# Designing a minibinder for a bacterial mannose-6-phosphate isomerase

The binder covers a patch of strands and neighbouring loops on a bacterial mannose-6-phosphate isomerase of the cupin superfamily. This surface mixes charged side chains, exposed backbone and nonpolar groups.

Target sequence: MKTTKTLFLLFTVIAIGFSACAQEDKRPLMGNSYGIINIEEYVTLLPKSHNGIIKDIRLLDREHAGVRIFRLYDEVPMHYHAKSDAYLYILNGKAEFYVADKGPVVAGRGDLLFWGKGTAHGNGKILEGPLDVLVFDAIARDPSDVIWVDPATQKKFLGN

Starting minibinder, 64 residues with three helices: MFDYADYYSRDEVRKIVENSRKNLEKYAKTFPDDKRAKYFLNILDDFENWTAEDVDDFIDFMQP

All structures and changes in binding described here are computed, not measured. Each design is made from and compared with the parent, the best design so far. Substitutions are always in the binder, and target residues are marked as such.

## Design 1

Problem: What follows from R to T at position 36 and D to Y at position 60?

Solution: Predicted affinity is much lower. In the parent, R36 in helix 2 forms a salt bridge with target D74, and D60 in helix 3 forms one with target K55. Neither replacement is charged, and the design cannot be placed reliably on the target.

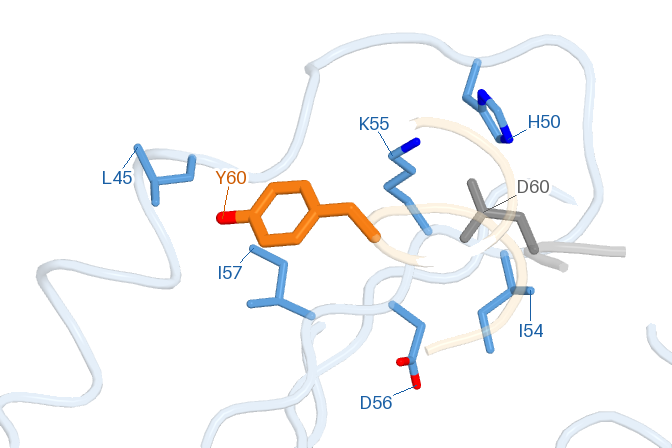
D to Y at position 60, overlaid on the parent's pose, with the old side chain gray, the new one orange and target residues, including K55 and D56, blue. These views use one predicted model apiece and draw its polar contacts as dashes; the text counts only contacts that most of the models share.

## Design 2

Problem: What does D to Y at position 60 do alone?

Solution: The design is predicted to bind much more weakly, so this substitution suffices for a large loss. Its pose is uncertain, but a bulky, neutral ring probably cannot replace an aspartate that pairs with target K55 and hydrogen-bonds to the backbone of target D56.

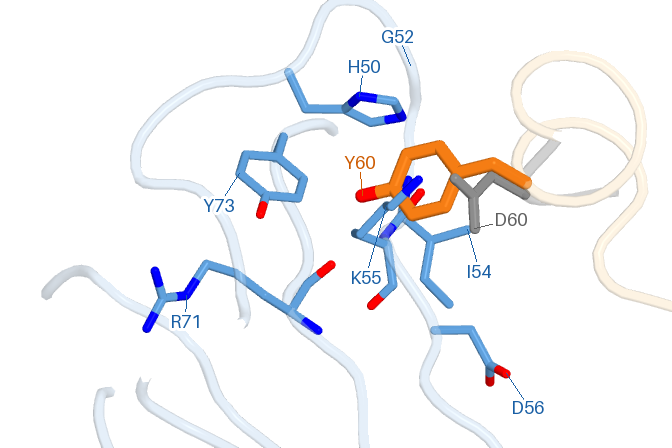
D to Y at position 60, overlaid on the parent's pose, near target H50, K55 and D56.

## Design 3

Problem: How does helix 3 take F to W at position 61 and Q to Y at position 63?

Solution: Predicted affinity is lower. The parent's F61 rests on target I53, while Q63 hydrogen-bonds to target R58. The larger replacements may crowd the strand, though no dependable pose confirms this.

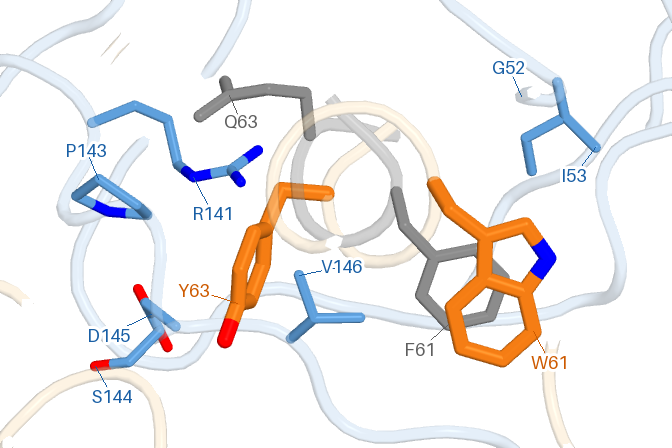
Q to Y at position 63 and F to W at position 61, with target I53, R141 and P143.

## Design 4

Problem: What about D to H at position 6, Y to H at position 7, K to R at position 26 and F to H at position 61?

Solution: This combination is predicted to bind more weakly. In the parent, loop residue D6 only grazes the target, Y7 hydrogen-bonds to target D61, K26 bonds to the backbone of target W148, and F61 meets target I53. Histidines may pack less well than the larger rings, but the new pose is unresolved.

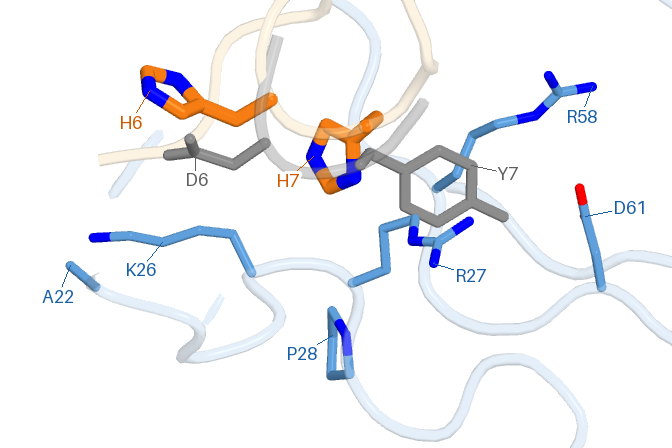
Y to H at position 7 and D to H at position 6, with target K26, R27 and D61.

## Design 5

Problem: What happens with I to W at position 16?

Solution: Predicted affinity falls. I16, in helix 1, lies against target P143. Tryptophan may be too large for that fit, although the design's placement is too uncertain to tell.

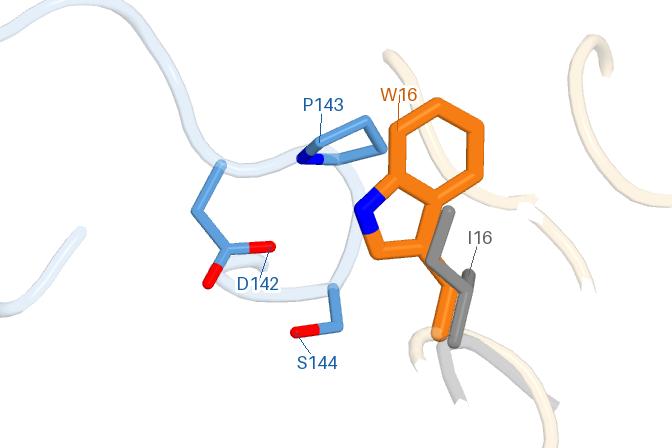
I to W at position 16, beside target D142, P143 and S144.

## Design 6

Problem: What is the effect of K to Q at position 26?

Solution: The design is predicted to bind much more tightly and becomes the parent. The lysine in helix 1 hydrogen-bonds to the backbone of target W148, whereas glutamine only brushes target W148 and P151, so local contacts do not explain the gain. Elsewhere, binder F2 and Y4 reach target R58 and binder F31 reaches target Q154, though Y4 loses its bond to the backbone of target D56. Removing the charge may let the binder settle differently.

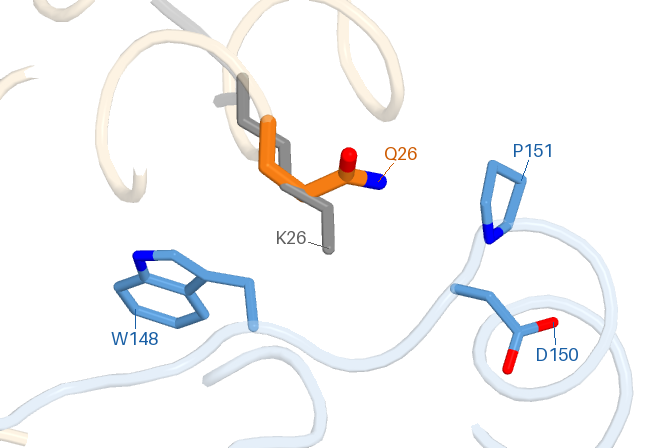
K to Q at position 26, near target W148, D150 and P151.

## Design 7

Problem: What comes of K to P at position 22, N to S at position 23, T to F at position 30 and M to R at position 62?

Solution: Predicted affinity is about the same, and the parent stays. S23 adds a hydrogen bond to target W148, F30 spreads over target W148 to P151, and R62 trades packing on target P143 for a bond to the backbone of target S144. Position 22 makes no lasting contact. The pose shifts and binder Y4 loses hydrogen bonds to target D56 and R58, perhaps cancelling the gains.

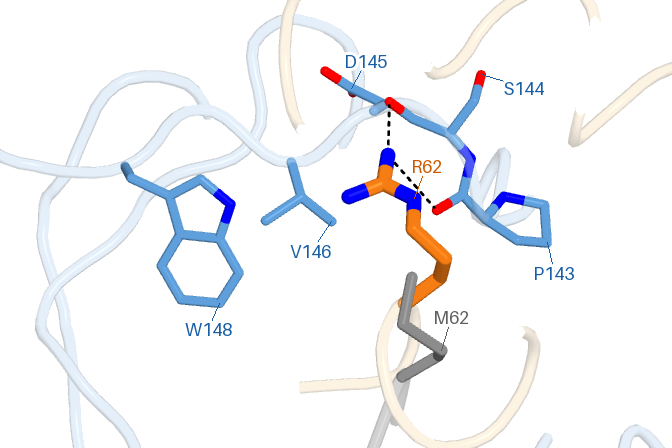
M to R at position 62, with target P143, S144 and V146.

## Design 8

Problem: How do T to L at position 30 and Q to N at position 63 fare?

Solution: Predicted binding is essentially unchanged, and neither is kept. Position 30 moves from target P151 and Q154 to target W148 and D150, while N63 hydrogen-bonds to target D56, R58 and R141. Binder D60 now sits close to target D56, a repulsion that may offset any benefit.

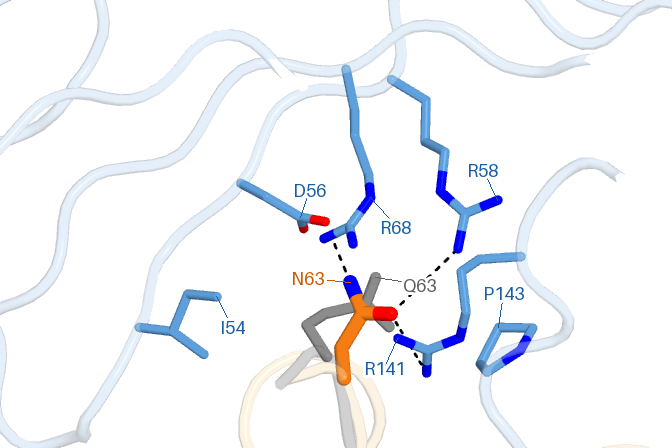
Q to N at position 63, among target D56, R58 and R141.

## Design 9

Problem: What results from Y to H at position 4, I to L at position 16, N to Q at position 23 and R to Q at position 36?

Solution: Much weaker binding is predicted. Loop residue H4 loses tyrosine's hold on target R58, Q23 bonds to the target backbone at S144 instead of V146, and Q36 gives up a bond to the backbone of target N51. L16 still meets target P143, so the polar losses are plausible causes, though none is isolated.

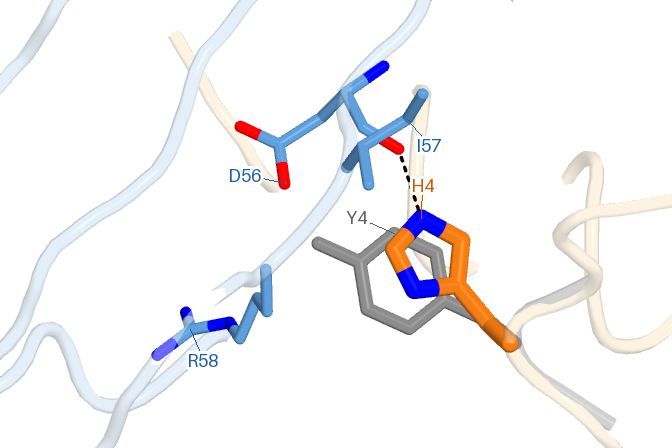
Y to H at position 4, beside target D56, I57 and R58.

## Design 10

Problem: What if T to F at position 30 accompanies Q to S at position 63?

Solution: Predicted affinity is higher, making this the new parent. Where threonine touches target P151 and Q154, phenylalanine lies along target W148, V149, D150 and P151. The small S63 stays against target D56 but drops bonds to target R58 and R141. Covering the target's tryptophan and proline with a nonpolar ring plausibly helps, but the credit belongs to the pair.

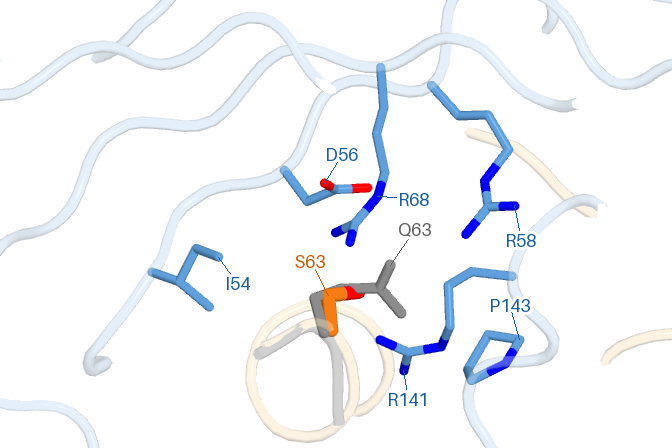
Q to S at position 63, with target D56, R58 and R68.

## Design 11

Problem: How does the C-terminus respond to S to Y at position 63 and P to Y at position 64?

Solution: The design is predicted to bind much more weakly. Y63 adds packing against target R58, R68 and P143, and Y64 adds target I53, but binder M62 loses its contacts with target R141 and P143. The rings may gain their surface by displacing this neighbour.

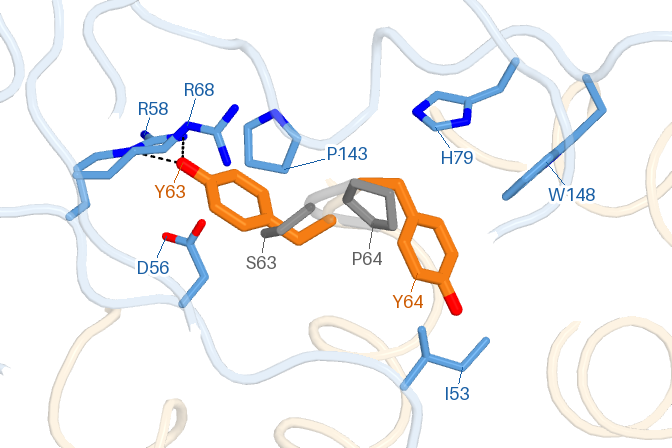
P to Y at position 64 and S to Y at position 63, with target R58, H79 and W148.

## Design 12

Problem: What follows from D to Q at position 6, F to Y at position 30, D to K at position 60 and M to W at position 62?

Solution: Predicted affinity drops sharply. K60 loses the salt bridge to target K55 and hydrogen bonds to target H50 and D56, W62 loses the backbone bond to target R141, and the binder shifts. Y30 preserves the loop packing, and position 6 remains peripheral. Given design 2, the charge reversal is the leading suspect.

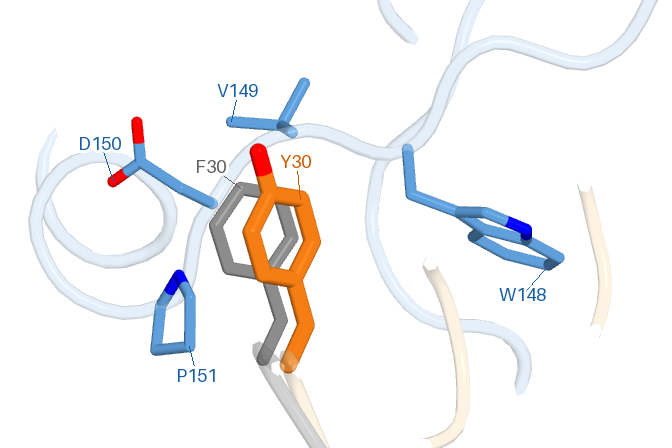
F to Y at position 30, against target W148 to P151.

## Design 13

Problem: What do A to E at position 5 and N to Y at position 19 do?

Solution: Predicted affinity is much lower. Before and after, position 5 has no stable contact and position 19 only skims target S144. Binder Y7 loses its packing against target R58, but the contacts leave so large a drop unexplained.

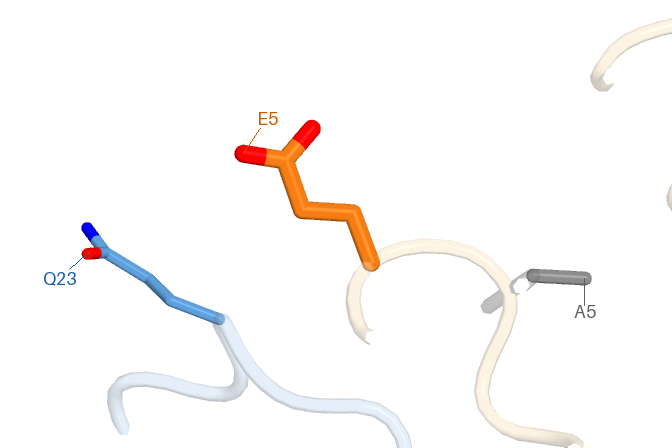
A to E at position 5, with the parent overlaid on the new pose, near target Q23.

## Design 14

Problem: What about Y to F at position 27 and F to W at position 30?

Solution: The design is predicted to bind about as tightly as the parent, which stays. F27 keeps target W148 and adds target P77, while W30 covers the same loop residues as phenylalanine. These helix 1 positions appear to accept different aromatic rings.

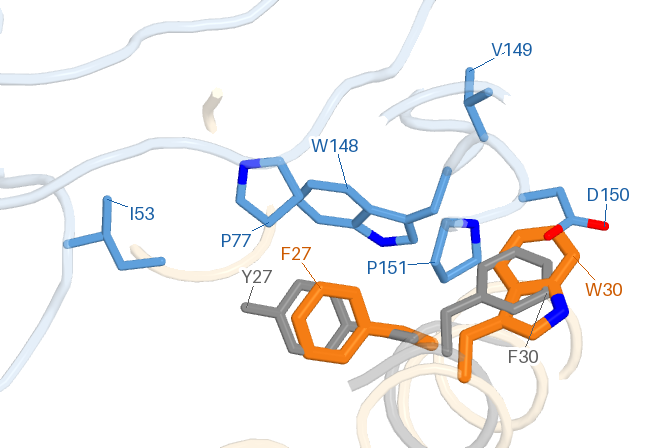
F to W at position 30 and Y to F at position 27, with target P77, W148 and P151.

## Design 15

Problem: What comes of D to N at position 6, Y to F at position 7, N to S at position 23 and K to Q at position 38?

Solution: Tighter binding is predicted, and all four pass into the new parent. F7 loses a backbone hydrogen bond to target R27 but extends its packing from target R58 to target R27, P28 and D61. S23 keeps the bond to the backbone of target V146 and exchanges target S144 for W148. N6 hardly meets the target and Q38 makes no regular contact, so positions 7 and 23 are the likelier contributors.

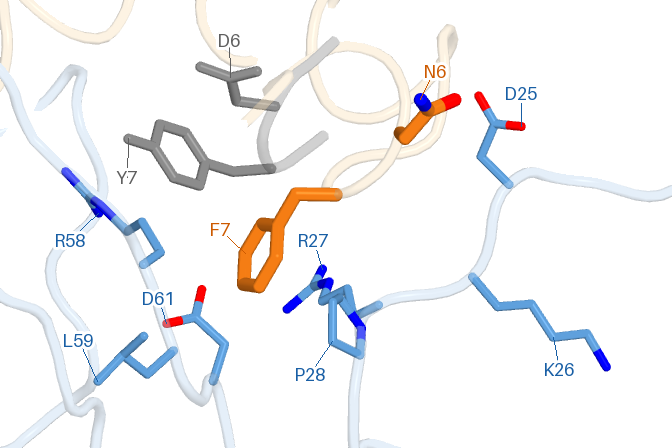
Y to F at position 7 and D to N at position 6, with target R27, P28, R58 and D61.

## Design 16

Problem: How do F to K at position 2, N to Y at position 6, I to L at position 16 and F to A at position 30 fare?

Solution: This design is predicted to bind far more weakly. K2 leaves target I57, and A30 retains only a glancing contact with target P151. Y6 stays unengaged, while L16 keeps target P143. Lost nonpolar packing from the phenylalanines probably accounts for much of the cost.

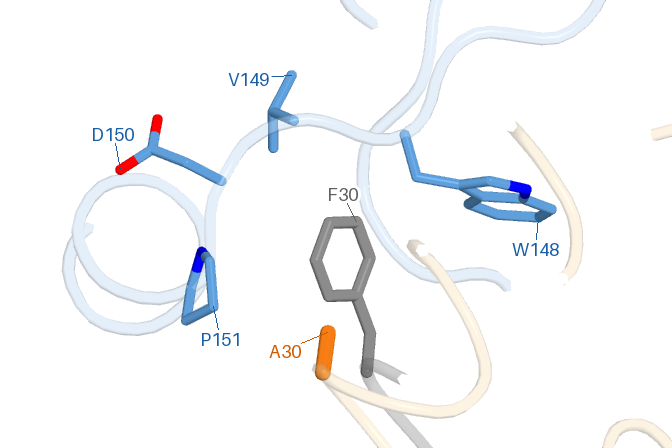
F to A at position 30, beside target W148 to P151.

## Design 17

Problem: What happens with F to Y at position 7 and F to T at position 30?

Solution: Restoring these starting residues lowers predicted affinity. Y7 gains a hydrogen bond to target D61 but loses target P28, and T30 reaches only target P151. The new bond apparently does not repay the lost packing.

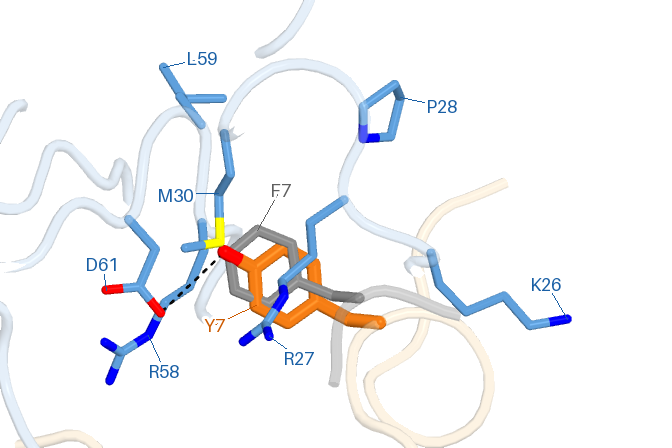
F to Y at position 7, with target R27, P28, R58 and D61.

## Design 18

Problem: What results from Y to R at position 8, S to A at position 20, F to N at position 30 and P to D at position 64?

Solution: Predicted affinity is far lower. R8 puts a positive charge beside target R58, where tyrosine makes a hydrogen bond. N30 keeps only target P151, and D64 loses proline's packing against target I54, V76 and H79. Position 20 still just grazes target S144. Repulsion and lost packing may both contribute.

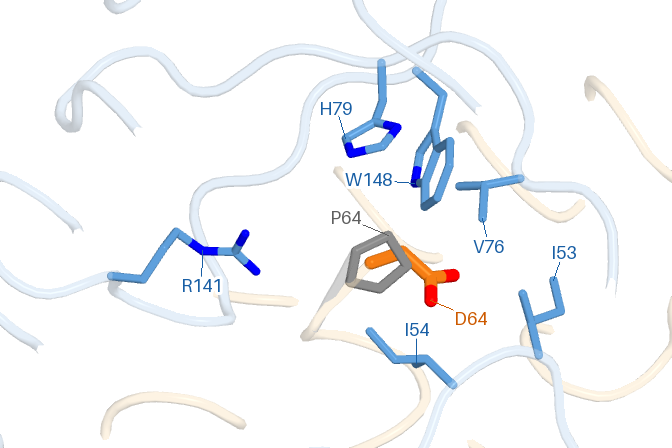
P to D at position 64, among target I54, V76, H79 and W148.

## The final design and what the target favors

Design 15 is the best overall and is predicted to bind much more tightly than the start. It carries the new residues N6, F7, S23, Q26, F30, Q38 and S63.

Final sequence: MFDYANFYSRDEVRKIVENSRKSLEQYAKFFPDDKRAQYFLNILDDFENWTAEDVDDFIDFMSP

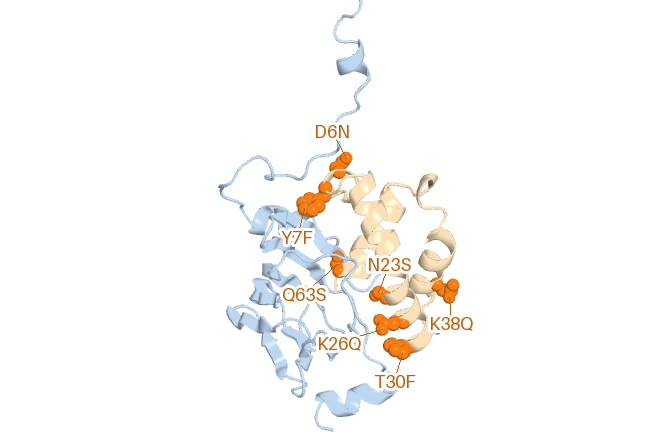
The final complex, with the target pale blue, the binder pale orange and side chains that differ from the start as orange spheres.

Along the target strand from I54 to R58, the predictions favor aspartate at binder position 60, paired with target K55. They also favor an aromatic N-terminal loop, with binder F2 and F7 providing packing and binder Y4 and Y8 hydrogen-bonding to target D56 and R58, respectively.

Against the target loop from R141 to P151, they favor isoleucine at binder position 16, a small polar side chain at 23, glutamine over lysine at 26, and aromatic rings at 27 and 30. At the binder's C-terminus, they favor methionine at 62, a small polar residue at 63, and proline at 64 nestled against target V76, H79 and W148.

The predictions argue against tyrosine or lysine at binder position 60, tryptophan at 16, tyrosines at 63 and 64, positive charges at 2 and 8, and small side chains at 30. Only positions 16, 26 and 60 are tested alone, so the other preferences are inferences from combined substitutions.